Substitutions in a minibinder designed against a Pontibacter GCN5 family acetyltransferase

The target was a GCN5 family acetyltransferase from Pontibacter, modelled with the sequence: MKTTAPLLQLPVATDLYLRRATPADAAALYYIIDRDRPYLRRWLPFIDYSQDVADTEAYLKYVTAPTNTSDMVFVIVHEQEVCGLIGYKGIDKLNKKVEIGYWLAEGMQGKGIMRRSCQTLLSYAFEKLRMNRVEIRVGVGNDRSSNIPKKLGFTLEGVQRHGEILNGHFHDLEIYSLLRSEFNG

The starting design was a 66-residue minibinder with the sequence: MSPAERFLKIVLGLDEEEAEQLREFIARKNPGEESFDDYLEAFKNGNSQYFLEFLQVVKEFRRERR

Here is the predicted structure of the unmutated complex.
């Protein structure tokens, strides 16, 4: 008899949970990217490099590969439908720090989904992964995204001038951080 | 072969010869710009946006080999 461990799943709220992404999520995620591309590409550099479902599948294989210890990525599931992605990137076990990145379908904005999802990953980062520092980086002017760390009590450490290239242009990034000692659960 | 390079070969199905040819392809197409090693360093730092960009470069490389 074969048994398989269930995928890691983190409850967030009634009808809202995070589940470890798998390559099987490629169709659902690419559907959102393709449908909401004008909205998503405004602030997310990778959107235009995701050109078909196979690209999304290859990305998911990369971030979920057993040898990848720097990424841990979850699909956001609301009312039984995948509606976005949230995860850890740049997991640094020696310095006990990690960055959280996220995106959400355009039609799911304004429902508190991302804030509560991020709260759940903060708890997991500090309690289970034993991290000391969590970072969120947000393009200057991206108010929906910057409201997340603001509402969660992050400290704005400054602006990283020309912190990334977005659609062919240099853009400034706000650098937010939260320390374990500052986290209330 | 570096751990990062071995990882990409497993994920993308690149054998050792194809990986060396890809390294040369990137160097020729973009002299003085991003190298194969620059992409590997980006992946080591967990920057997923460079994986998707790199994937498009790999697709171009494979198309030109046909």
């Amino acid at each position: 008899m074969k048994t398989t461990a269930p995928l890691l799943q983190l409850p967030v709220a009634t009808d809202l949970y995070l589940r470890r992404a798998t390559p099987a999520d490629a169709a659902a995620l690419y559907y959102i990217i393709d449908r909401d591309r004008p909205y998503l590409r405004r602030w997310l550099p990778f959107i235009d490099y995701s050109q078909d479902v196979a690209d999304t599948e290859a990305y998911l294989k990369y971030v979920t590969a057993p040898t990848n210890t720097s990424d841990m990525v979850f699909v956001i599931v609301h009312e039984q439908e995948v509606c976005g992605l949230i995860g850890y990137k740049g997991i640094d076990k020696l310095n006990k720090k990690v960055e959280i990145g996220y995106w959400l379908a355009e039609g799911m904005q304004g429902k508190g989904i991302m804030r509560r999802s991020c709260q759940t990953l903060l708890s997991y980062a500090f309690e289970k992964l034993r991290m000391n520092r969590v970072e969120i980086r947000v393009g200057v002017g991206n108010d929906r995204s910057s409201n997340i760390p603001k509402k969660l009590g992050f400290t704005l450490e400054g602006v990283q001038r020309h912190g990334e290239i977005l659609n062919g242009h240099f853009h400034d990034l706000e650098i937010y951080s939260l320390l374990r000692s500052e986290f209330n659960g | 072969m570096s751990p990062a390079e071995r990882f990409l070969k497993i994920v993308l199905g690149l054998d050792e010869e194809e990986a060396e040819q890809l390294r040369e392809f990137i160097a020729r197409k973009n002299p003085g710009e991003e190298s194969f090693d620059d992409y590997l360093e980006a992946f080591k730092n967990g920057n997923s946006q460079y994986f998707l960009e790199f994937l498009q470069v790999v697709k171009e490389f494979r198309r030109e080999r046909r």

All structures and binding outcomes described here were predicted computationally, and none was measured.

The first mutant, F51W in helix 4 of the binder, was computed to be unfavorable relative to the starting design. F51 had rested against target residues A58, Y59 and Y62, whereas the tryptophan mutant could not be placed on the target with confidence. The larger indole ring may have fitted poorly between the two tyrosines. The starting design remained the incumbent, the best design so far and the parent of the next mutant.

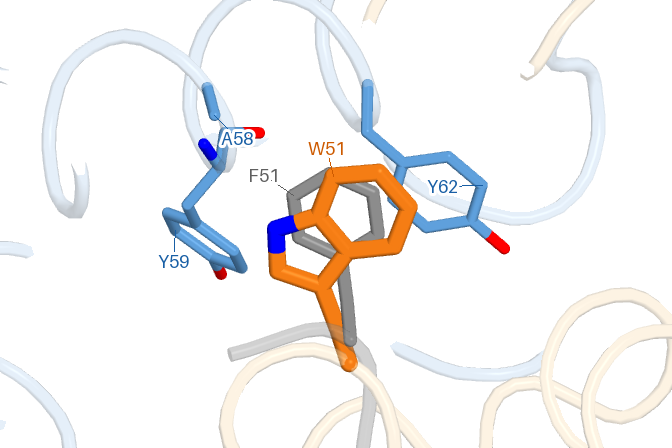
F51W is shown beside target A58, Y59 and Y62, with the old side chain in gray, the new one in orange and target residues in blue. Each close-up shows one of several predicted models, with close polar atoms joined by dashes; the description keeps to bonds found in a majority of the models.

Combining G46S with F51K was also computed to be unfavorable. Binder G46, in the loop before helix 4, had grazed target S70, D71, K89 and G90, but no reliable complex emerged for the mutant. Lysine at position 51 would put a charge against a largely nonpolar patch, and serine might restrict a loop lying close to the target. Either change could have been responsible.

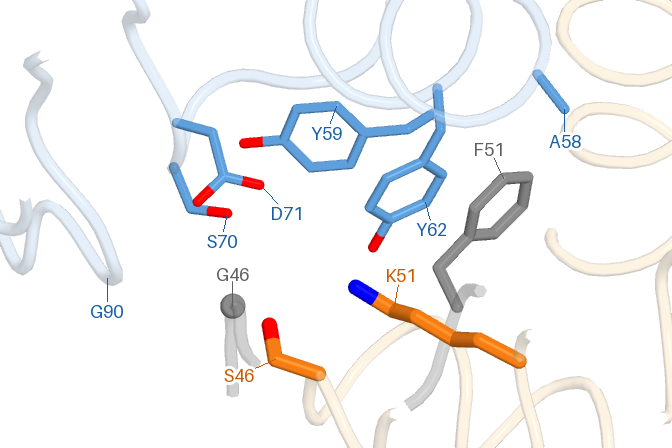
F51K and G46S are shown with target A58, Y59, Y62, S70, D71 and G90.

L52W, in helix 4, was computed to be neutral and was not kept. The leucine had packed against target F46, Y49, D55 and Y59; tryptophan preserved these contacts and also reached target S50. Elsewhere, binder F43 lost a backbone hydrogen bond to target Y62, and binder E53 and Q56 no longer packed against target Y49 and Q51, respectively. The site appeared to accept a larger hydrophobic group, with any benefit perhaps offset by those losses.

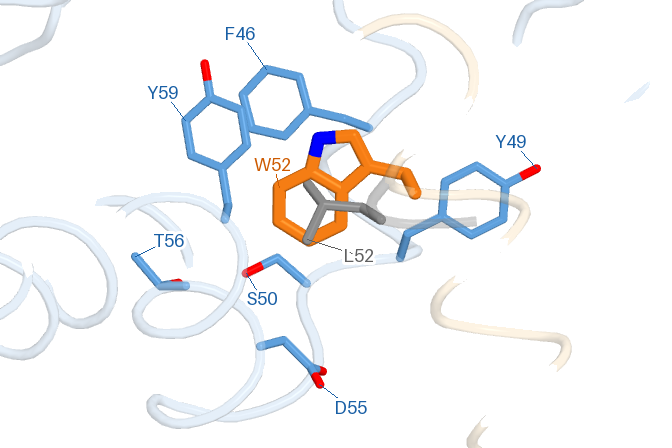
L52W is shown among target F46, Y49, S50, D55, T56 and Y59.

The computed effect of E53D, in the same helix, was unfavorable. The glutamate had lain against target Y49, and with aspartate the binding mode became uncertain. Because the charge was unchanged, the result suggested that length mattered, with the extra methylene of glutamate helping it reach the tyrosine ring.

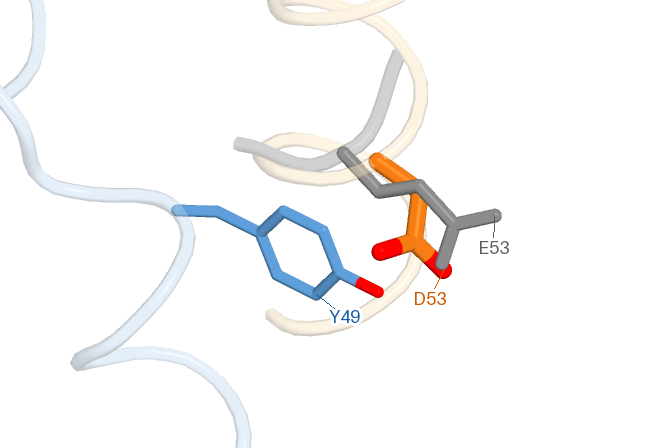
E53D is shown next to target Y49.

K59R, further along helix 4, was likewise computed to be unfavorable. The lysine had formed salt bridges with target D52 and D55, yet the arginine mutant had no dependable position on the target. Positive charge alone was apparently insufficient, possibly because the broad guanidinium group suited this acidic pair less well than a compact amine.

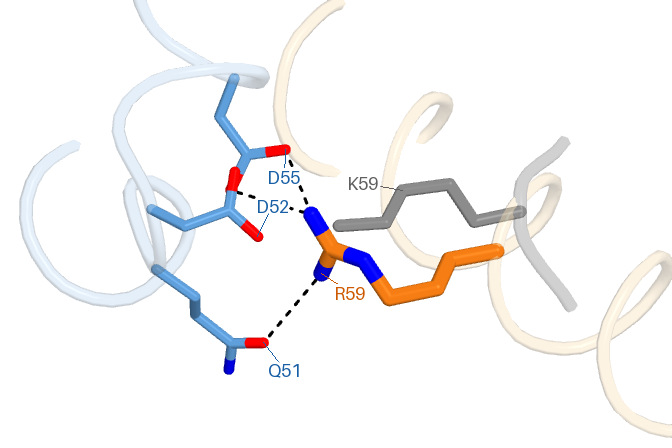
K59R is shown with target Q51, D52 and D55.

A mutant carrying N45I in helix 3 and F51L in helix 4 gave an unfavorable prediction. Binder N45 had only brushed target G90, while F51 had engaged target A58, Y59 and Y62. The mutant complex was too uncertain for new contacts to be assigned. Loss of aromatic packing at position 51 was a plausible cause, although a contribution from N45I could not be excluded.

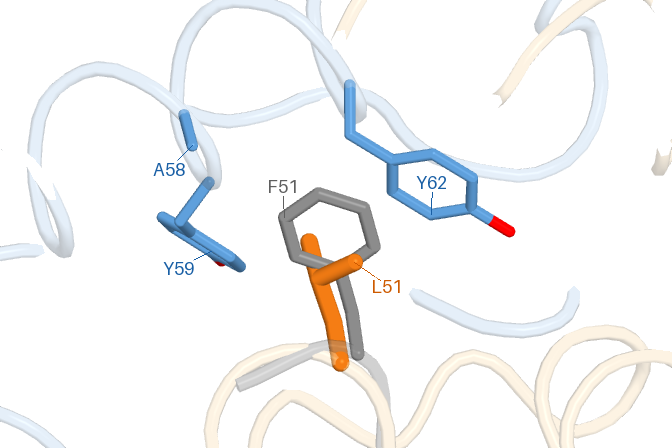
F51L is shown with target A58, Y59 and Y62.

F7L, in helix 1, was computed to be strongly favorable, and this mutant became the incumbent. Leucine contacted target Y62 and A65, just as phenylalanine had. Binder V11 gained a contact with target A58, while the backbone hydrogen bond from binder F43 to target Y62 disappeared. The smaller side chain may have let helix 1 settle better against the target helix, but these modest differences did not fully explain the size of the gain.

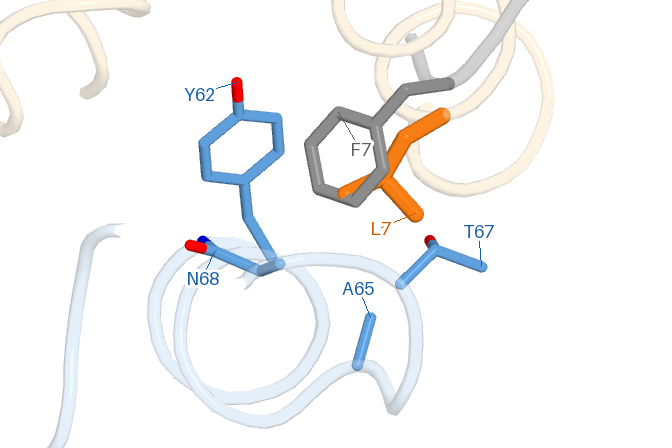
F7L is shown with target Y62, A65, T67 and N68.

On that background, the helix 3 changes F43L and K44D were together computed to be favorable, and both were carried forward. L43 maintained the packing against target Y62, whereas D44 gave up the lysine's marginal contact with target S70. Binder S48 exchanged packing on target Y59 for a hydrogen bond to target D71, binder L7 reached target N68, and binder Q49 lost contact with target P45. The gain may have reflected a small rearrangement of the interface, and could not be assigned to either change alone.

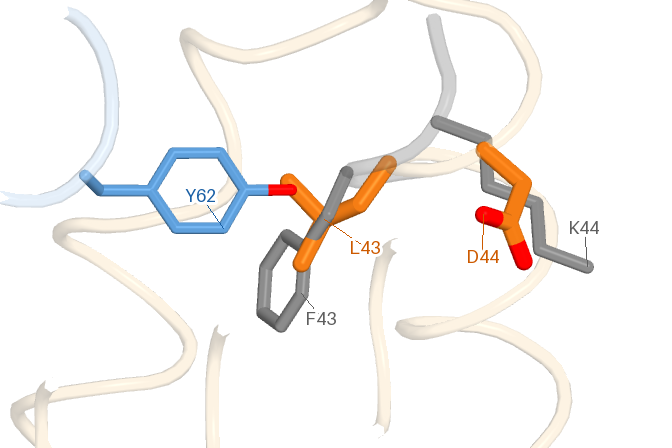
F43L and K44D are shown with target Y62.

D44N made no appreciable difference to the prediction, so the incumbent kept D44. Neither side chain at this helix 3 position touched the target consistently. This suggested that a negative charge here had not been essential to the preceding improvement.

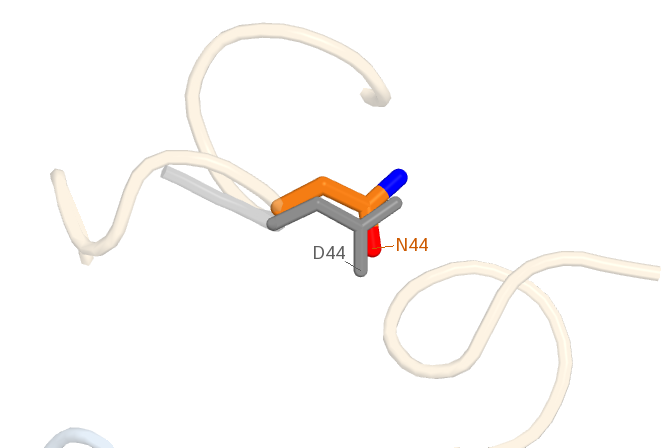
D44N is shown with no target residue close enough to be drawn.

Pairing A4G in helix 1 with L43A in helix 3 was computed to be unfavorable. Binder A4 had made a glancing contact with target Y62 that glycine did not sustain, and the packing of L43 on the same tyrosine dwindled to a light touch. Binder S48 now contacted target Y62, while binder V11 lost target A58. Poorer coverage of the tyrosine could account for the result, as could the low helix propensity of glycine.

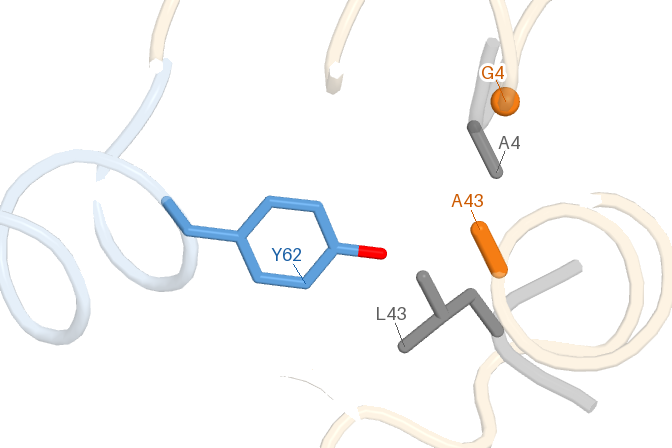
L43A and A4G are shown with target Y62.

For L43K combined with F51L, the computed outcome was strongly unfavorable. Both original residues had packed against target Y62, with F51 also covering target A58 and Y59, and the mutant had no well-defined bound arrangement. Introducing a charge while removing an aromatic ring probably disrupted the hydrophobic cluster around target Y62, although the two effects were not separated.

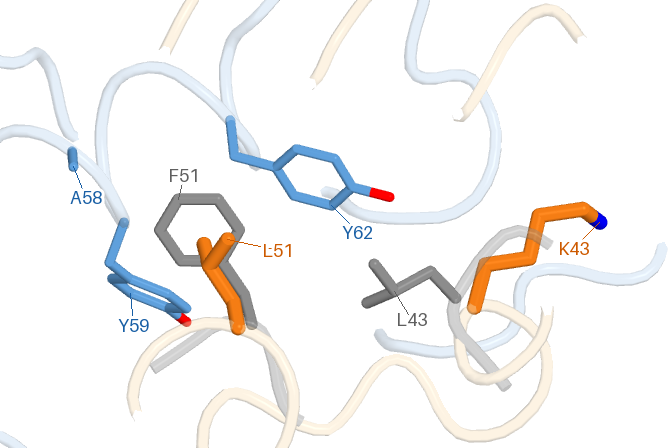
F51L and L43K are shown with target A58, Y59 and Y62.

The helix 4 double mutant L52S and K59E was also computed to be strongly unfavorable. In the incumbent, L52 had sat among target F46, Y49, S50, D55 and Y59, and K59 had paired with target D52 and D55. The mutant could not be positioned reliably. Serine would leave much of the aromatic site unfilled, and glutamate would face like charges, so both changes may have contributed.

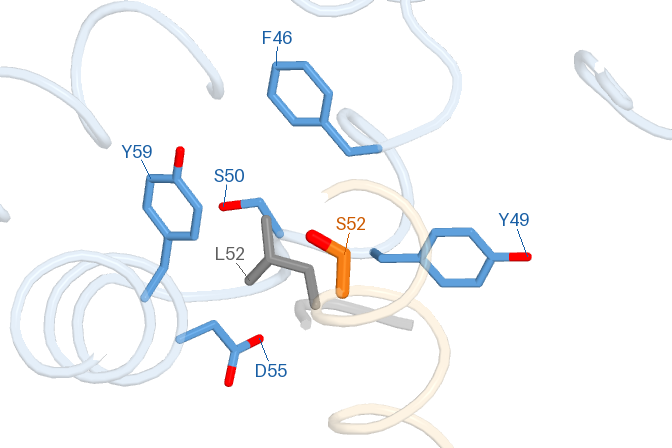
L52S is shown with the mutant laid onto the incumbent's pose, beside target F46, Y49, S50, D55 and Y59.

V11A in helix 1 together with E53Q in helix 4 was computed to be favorable, giving a new incumbent. Valine had contacted target A58, K61 and Y62; alanine kept K61 and Y62, and the neighboring binder residue I10 gained a contact with target A65. Q53 lay against target Y49 as glutamate had. A smaller residue at position 11 may have eased the approach of helix 1, while glutamine preserved side-chain length and removed a negative charge near an acidic target surface. Neither change was tested alone.

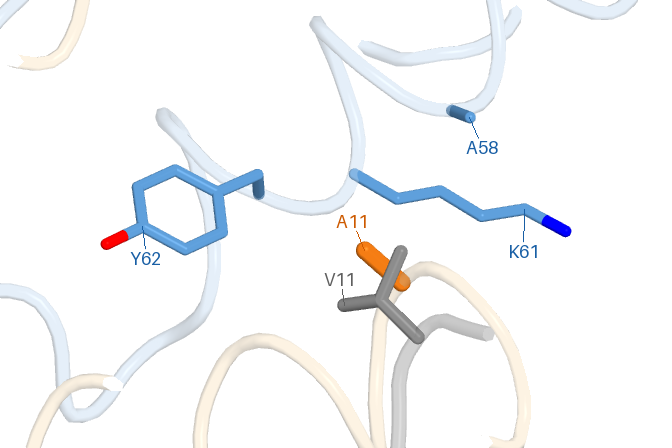
V11A is shown with target A58, K61 and Y62.

In helix 2, the combination of E16A and A19L was computed to be unfavorable. Neither position had a persistent contact with the target before or after the changes, so the contacts offered no explanation. An effect on the binder's own fold was possible.

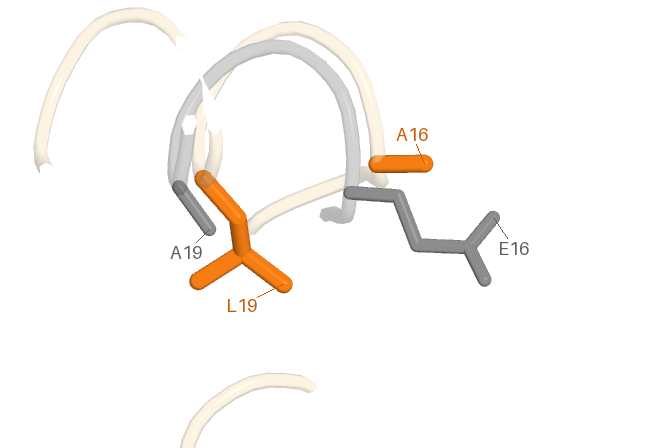
E16A and A19L are shown with no target residue near enough to be drawn.

S48E with Q53I, both in helix 4, was computed to be strongly unfavorable. Binder S48 had formed a hydrogen bond to target D71, whereas glutamate lay against target Y59 instead, and binder L52 lost its own contact with that tyrosine. I53 still packed on target Y49. Replacing a hydrogen-bond donor with a carboxylate near target D71 was a plausible cause, though the β-branched isoleucine may also have carried a cost.

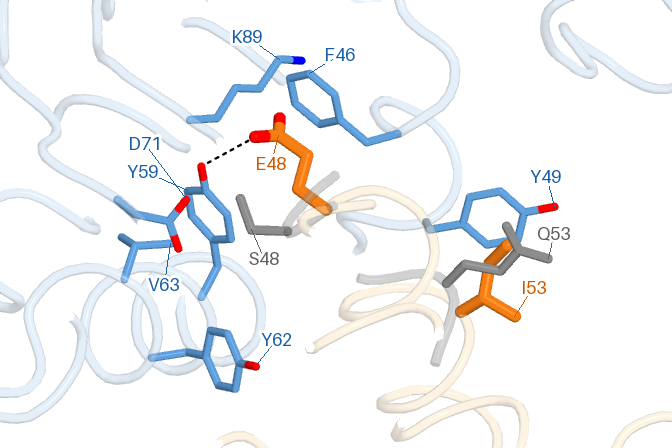
S48E and Q53I are shown with target F46, Y49, Y59, Y62, V63, D71 and K89.

The best design overall carried F7L, V11A, F43L, K44D and E53Q. It was computed to be far more favorable than the starting design, and its interface was predicted with confidence.

Its sequence was: MSPAERLLKIALGLDEEEAEQLREFIARKNPGEESFDDYLEALDNGNSQYFLQFLQVVKEFRRERR

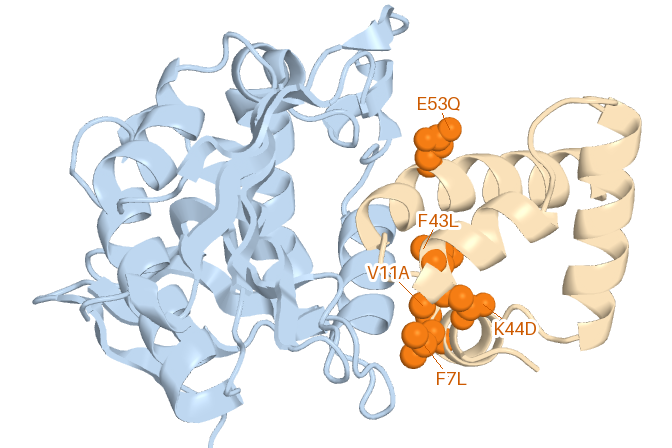
The whole final complex is shown with the target in pale blue, the binder in pale orange and side chains that differ from the start as orange spheres.

Taken together, the predictions favored a binder whose helix 4 carried most of the interface through a hydrophobic center with polar flanks. The center consisted of phenylalanine at binder position 51, against target A58, Y59 and Y62, and a large nonpolar residue at 52, leucine or tryptophan, against target F46, Y49 and Y59. On the flanks, the preferred residues were serine at 48 for target D71, glutamine or glutamate at 53 for target Y49, and lysine at 59 for target D52 and D55. In the best design, binder G46 also made a backbone hydrogen bond with target G90, and binder Q56, which was never varied, formed hydrogen bonds to target D55 and the backbone of target Y49.

Around target Y62, the predictions favored aliphatic side chains from helices 1 and 3, with leucine at binder positions 7 and 43 and alanine at 11, while position 44 accepted aspartate or asparagine. Single changes argued for avoiding tryptophan at 51, aspartate at 53 and arginine at 59, however conservative they appeared. Paired changes argued, less specifically, against lysine or leucine at 51, alanine or lysine at 43, serine at 52, and acidic residues at 48 or 59, where the binder faced the target's aspartates.